User: The target is a protein adenylyltransferase, or possibly one domain of it: MVKKELISRIVPYLERRGVKKISVFGAYARGEENPDSDMDILVEFSGRKSLLDLVKIERELSEFLGINVELLTEKAISPYLIDRIKKEAQLISV

The starting nanobody, numbered sequentially like the target: QVQLVESGGGSVQAGGSLRLSCAASGNILSFKAMGWFRQGPGKEREGVASIKPRYGFIYYTDSVKGRFTISQDNAKNTIYLQMNSLKPEDTAMYFCAGERVNNPGTGRIVYTLYWGRGTQVTVSS

Advisor: Every structure and outcome here is a computed view of the interface, with no laboratory measurement behind it.

User: The first round puts alanine in place of the binder's Phe57, in CDR2, which rests against the target's Leu72, Thr73 and Ala76. Good or bad for predicted binding?

Advisor: Good, by a large margin, and this becomes the template. Ala57 touches only the target's Ala76. Less contact doesn't explain a gain, but the ring may have been crowding this spot.

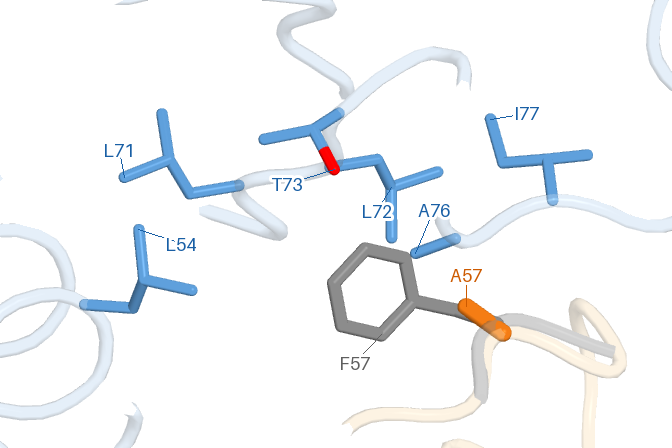
Alanine in place of Phe57 near the target's Leu72, Thr73 and Ala76, with the old side chain gray, the new one orange and target residues blue. Dashes in these pictures mark polar contacts in a single prediction; a bond that most other predictions lack is treated as absent in the text.

User: In CDR3, isoleucine goes in place of Glu99, which forms a salt bridge with the target's Arg59, and proline in place of Gly105, which grazes its Pro35 and Asp36. Does the binder attach better in the prediction?

Advisor: No, less well, so the template stays. Ile99 only brushes the target's Val55, and Pro105 has no lasting contact. The lost charge pair is a plausible cause, though proline could also distort the loop.

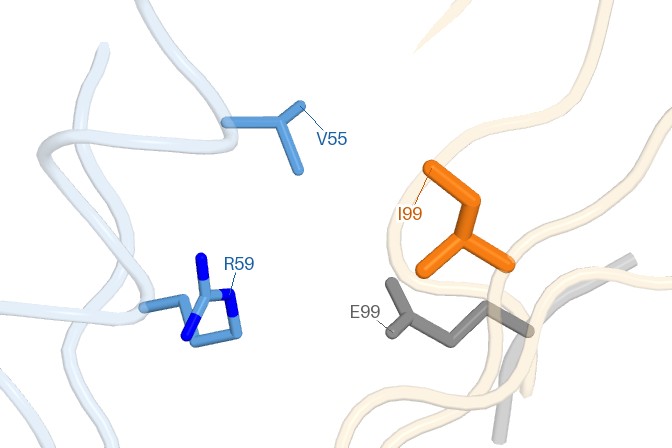
Isoleucine in place of Glu99, with the target's Val55 and Arg59.

User: Next is asparagine in place of Arg54, a CDR2 residue that pairs with the target's Asp38 and Glu70. Would you keep it or drop it?

Advisor: Either way; predicted binding hardly shifts, and the template keeps arginine. Asn54 makes no regular contact, so those salt bridges seem dispensable, perhaps because water competes for the charges.

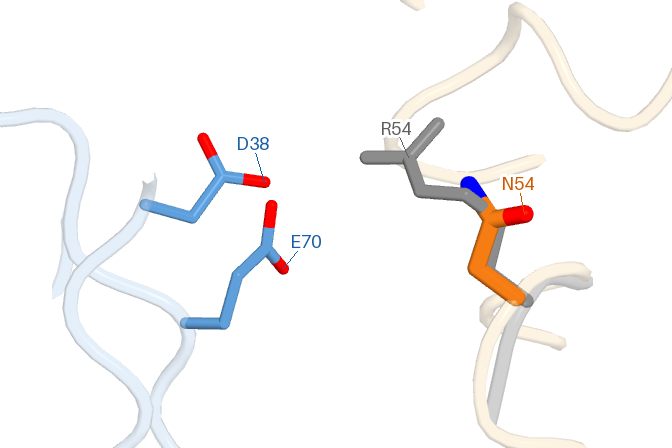
Asparagine in place of Arg54, with the target's Asp38 and Glu70.

User: This round has two CDR3 swaps: glutamine in place of Ile109, which lies against the target's Ser62, Gly66, Ile67 and Asn68, and tryptophan in place of Tyr111, which leans on its Arg59. Good or bad?

Advisor: Very bad for predicted binding, so neither is kept. Gln109 hydrogen-bonds to the target's Asn68 but leaves the rest of that patch, while Trp111 touches its Arg59 and Ser62. Losing the hydrophobic cover may matter, or the larger ring may fit poorly.

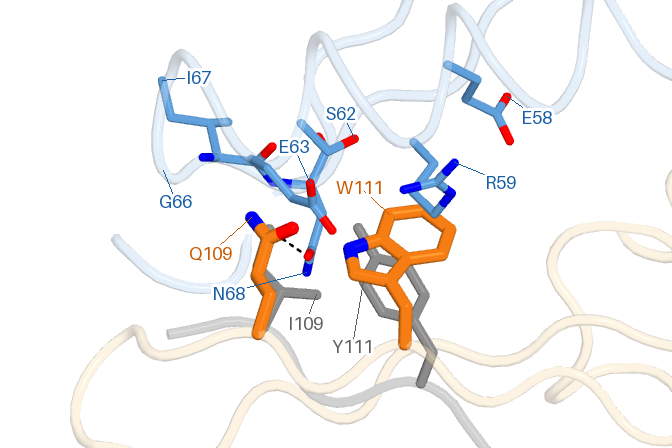
Glutamine in place of Ile109 and tryptophan in place of Tyr111, with the target's Arg59, Ser62, Gly66, Ile67 and Asn68.

User: What about alanine in place of that same Ile109, with leucine in place of Tyr55? This CDR2 tyrosine touches the target's Phe25, Asp40, Glu70 and Leu72, and hydrogen-bonds to Asp40. Is attachment expected to improve?

Advisor: No, it is predicted to be far weaker, and the template stands. Leu55 keeps only the target's Phe25 and Leu72, having no hydroxyl to offer Asp40, and Ala109 falls out of contact. Either loss could be responsible.

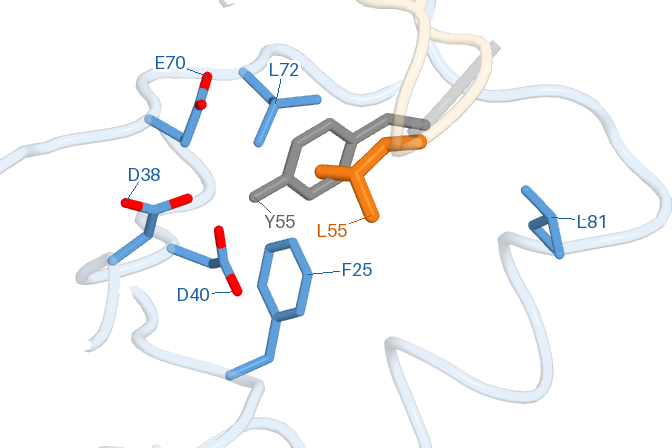
Leucine in place of Tyr55, with the target's Phe25, Asp40, Glu70 and Leu72.

User: Now histidine goes in place of Tyr55, and tryptophan in place of the binder's Ser50, in CDR2, which touches the target's Leu51. Keep or drop?

Advisor: Drop it; predicted binding suffers badly. His55 retains the hydrogen bond to the target's Asp40 and contact with Glu70 and Leu72, but loses Phe25. Trp50 meets the target's Val55 instead of Leu51. The shorter ring may underfill its site, or the tryptophan may crowd the helix.

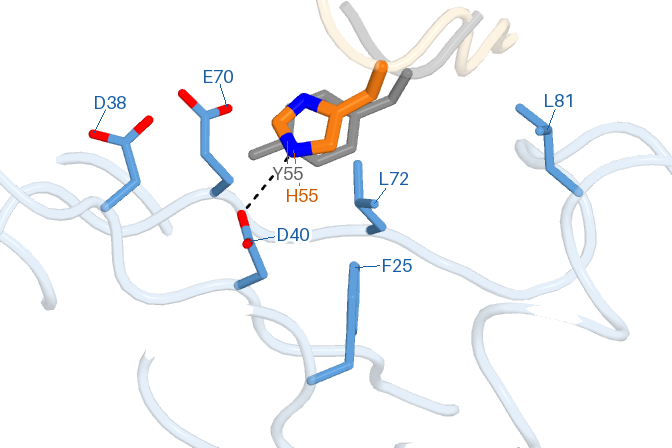
Histidine in place of Tyr55, with the target's Phe25, Asp40, Glu70 and Leu72.

User: Take tryptophan in place of Lys32 and isoleucine in place of Gly105. The lysine, in CDR1, forms salt bridges with the target's Glu58 and Glu70 and hydrogen-bonds to its Asn68 and Val69 backbone; the glycine skims its Pro35 and Asp36. Good or bad?

Advisor: Very bad in the prediction, and both are discarded. No reliable bound arrangement emerges, so there are no new contacts to read. A bulky neutral ring probably cannot replace a positive charge between acids, though the loop may also need its glycine.

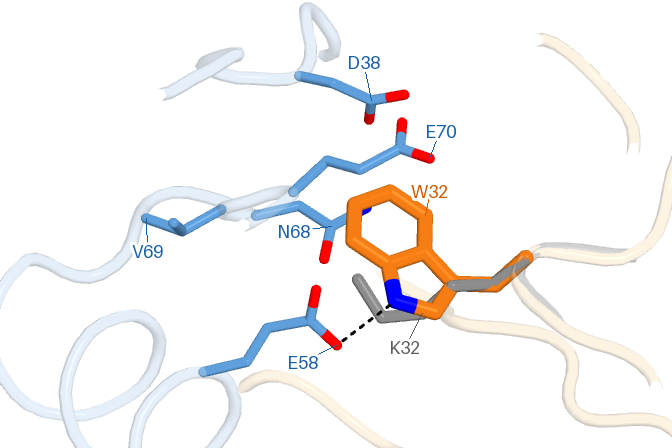
Tryptophan in place of Lys32, with the target's Glu58, Asn68, Val69 and Glu70.

User: Suppose valine goes in place of Tyr55, giving up the ring and hydroxyl, and arginine in place of CDR3's Gly107, which lightly touches the target's Gly66. Does it attach better?

Advisor: No, modelled binding is much poorer, so the template is unchanged. Val55 just brushes the target's Leu72 and Leu81, and Arg107 still only grazes Gly66. Every replacement of Tyr55 so far accompanies a large loss, suggesting that tyrosine suits this partly greasy, partly acidic site, although each came with a second swap.

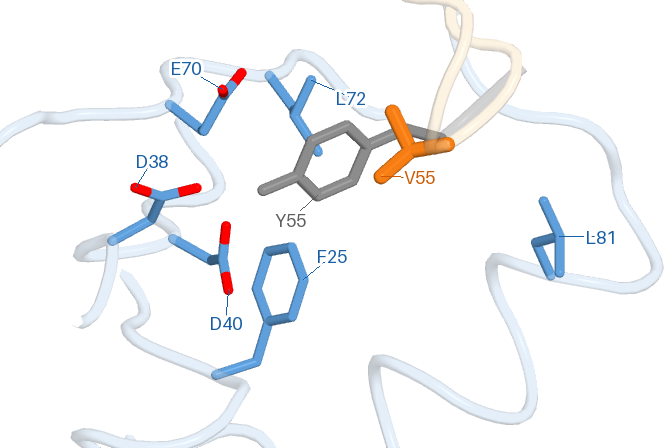
Valine in place of Tyr55, with the target's Phe25, Asp40, Leu72 and Leu81.

User: Here arginine goes in place of both Ala33, in CDR1, and Asn103, in CDR3. The alanine has no regular contact; the asparagine touches the target's Asp36 and Asn68 and hydrogen-bonds to the Asp36 backbone. Keep or drop?

Advisor: Keep it; predicted binding improves, making this the template. Arg33 forms a salt bridge with the target's Glu58, and Arg103 forms one with Asp38 while staying against Asp36. Long, positive side chains plausibly suit these acidic spots, but this round cannot divide the credit.

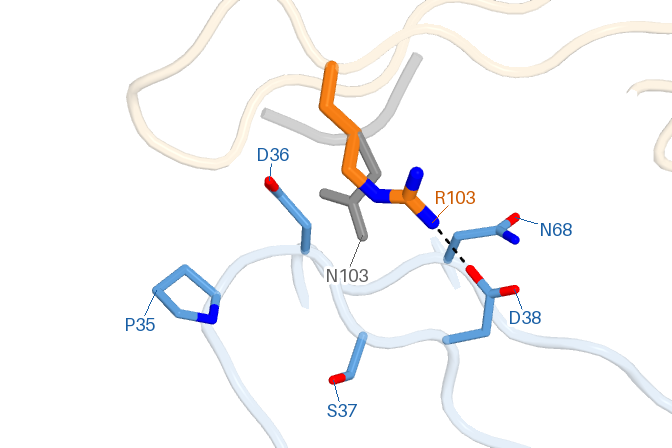
Arginine in place of Asn103, with the target's Asp36, Asp38 and Asn68.

User: Then comes glutamine in place of both Arg54, which pairs with the target's Asp38 and Glu70, and Tyr111, which rests on its Arg59. Good or bad?

Advisor: Neither, as predicted, and the template stays. Gln54 loses touch with the target, while Gln111 lies against its Arg59 and hydrogen-bonds to that residue's backbone. The binder's Lys32 also trades its salt bridges for a hydrogen bond to the target's Ser62. Arg54 again looks dispensable, and position 111 may not need a ring.

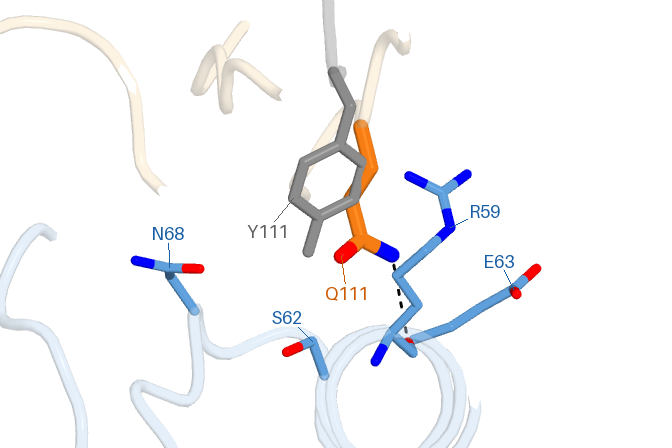
Glutamine in place of Tyr111, with the target's Arg59, Ser62 and Glu63.

User: With arginine alone in place of Tyr111, the neighbor of the target's Arg59, does the binder attach better?

Advisor: No, it is predicted to attach less well, so tyrosine stays. Arg111 gains a salt bridge with the target's Glu63 but brings a positive charge close to Arg59. That repulsion probably outweighs the new pair, which fits with neutral glutamine being tolerated.

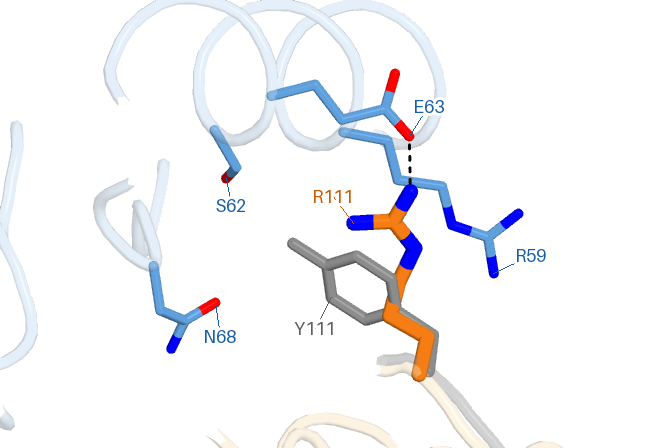
Arginine in place of Tyr111, with the target's Arg59 and Glu63.

User: How about lysine in place of Arg103, which touches the target's Asp36 and pairs with its Asp38? Keep or drop?

Advisor: Either way; computed binding is about level, and arginine remains. Lys103 still touches Asp36 but loses the salt bridge. That pair seems unnecessary, though a positive charge near this acidic loop may still help.

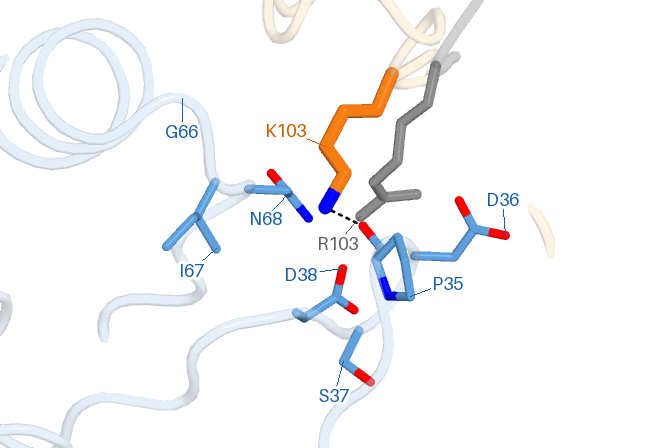
Lysine in place of Arg103, with the target's Asp36 and Asp38.

User: The next round has aspartate in place of Leu113, a CDR3 residue with no consistent target contact. Good or bad?

Advisor: Good for predicted binding, and it joins the template. Asp113 forms a salt bridge with the target's Arg59, so an idle side chain now complements a charge, the likely source of the gain. The binder's framework residue Phe37 also settles against the target's Leu51 and Leu52.

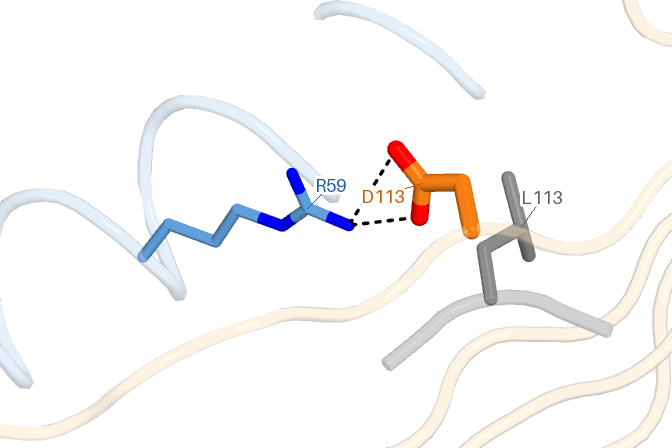
Aspartate in place of Leu113, with the target's Arg59.

User: Consider proline in place of Tyr59, in CDR2. The tyrosine lies against the target's Ser50, Leu51 and Leu54 and hydrogen-bonds to the Leu51 backbone. Does attachment improve?

Advisor: No, it weakens in the prediction, and tyrosine is retained. Pro59 merely skims the target's Lys75 and Ala76. It probably cannot reach the hydrophobic helix surface, has no hydroxyl to bond with, and may strain the binder's backbone.

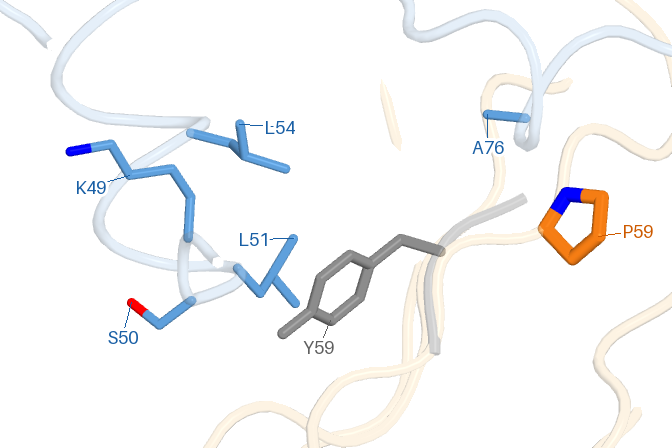
Proline in place of Tyr59, with the target's Ser50, Leu51, Leu54 and Ala76.

User: And asparagine in place of Arg33, which sits against the target's Val55 and pairs with its Glu58? Keep or drop?

Advisor: Drop it; predicted binding suffers. Asn33 hydrogen-bonds to Glu58 but loses the charge pairing and the Val55 contact, and the binder's Lys32 loses its salt bridge with the target's Glu70. This single swap suggests that arginine's reach and charge are useful here.

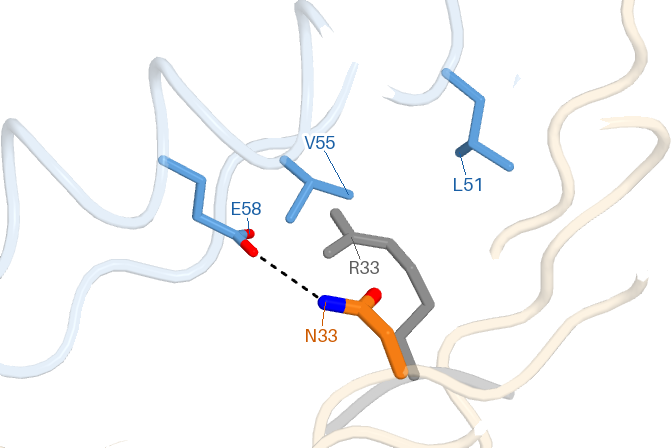
Asparagine in place of Arg33, with the target's Val55 and Glu58.

User: Leucine goes in place of Ile109, which now touches the target's Ser62, Ile67 and Asn68. Good or bad?

Advisor: Neither for predicted binding, so isoleucine stays. Leu109 keeps the target's Ser62 and Asn68 but lets go of Ile67. A hydrophobic side chain of similar size seems sufficient, whereas glutamine and alanine both appeared in much poorer double swaps.

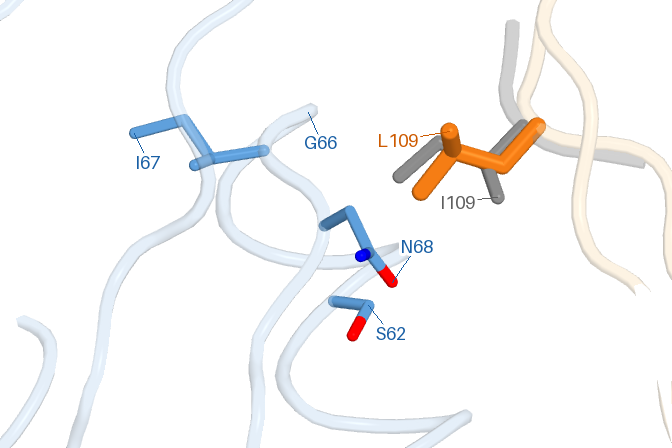
Leucine in place of Ile109, with the target's Ser62, Ile67 and Asn68.

User: With phenylalanine in place of CDR2's Ile58, whose backbone hydrogen-bonds to that of the target's Ala76, does the binder attach better?

Advisor: No, about as before in the prediction, and the template keeps isoleucine. Phe58 preserves the bond and adds contact with the target's Ala76 and Ile77, while the binder's Ala57 loses its hold on Ala76. The backbone probably matters more here than the side chain.

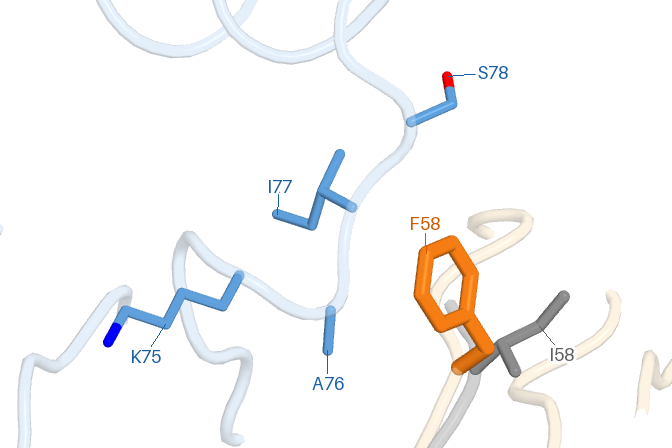
Phenylalanine in place of Ile58, with the target's Ala76 and Ile77.

User: Which design is best overall?

Advisor: The one carrying Ala57, Arg33, Arg103 and Asp113. It is predicted to bind far better than the start, with a confidently modelled interface: QVQLVESGGGSVQAGGSLRLSCAASGNILSFKRMGWFRQGPGKEREGVASIKPRYGAIYYTDSVKGRFTISQDNAKNTIYLQMNSLKPEDTAMYFCAGERVNRPGTGRIVYTDYWGRGTQVTVSS

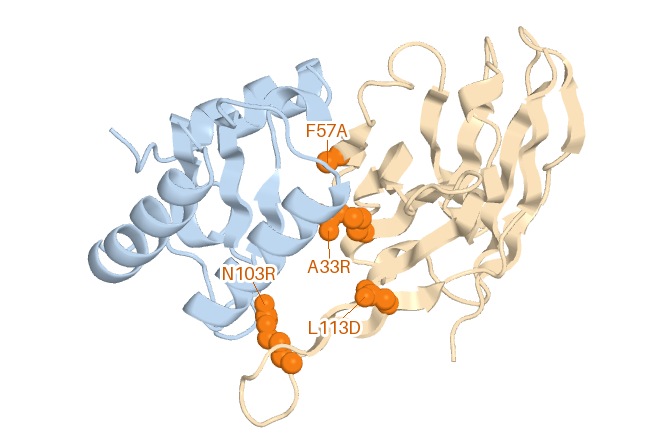
The whole final complex, with the target pale blue, the binder pale orange and the side chains that differ from the start as orange spheres.

User: What does this target want from a binder?

Advisor: The predictions favor matching its charges. Binder Lys32, Arg33 and the untested Lys52 face the target's Glu58, with the lysines also reaching Glu70. Arginine or lysine at binder position 103 suits the target's Asp36 loop, while its Arg59 is met by the acidic Glu99 and Asp113.

They also favor binder Tyr55 against the target's Phe25, Asp40 and Leu72, Tyr59 against its Leu51 and Leu54, isoleucine or leucine at 109 near its Asn68, and a small residue at 57 beside its Ala76. Binder positions 54 and 58 look tolerant.

Single swaps argue against phenylalanine at binder position 57, proline at 59, asparagine at 33 and a positive charge at 111. Less certainly, since the evidence comes from paired swaps, the predictions disfavor replacing the binder's Lys32, Tyr55, Glu99 or Gly105, adding bulk at 50, and making 109 small or polar.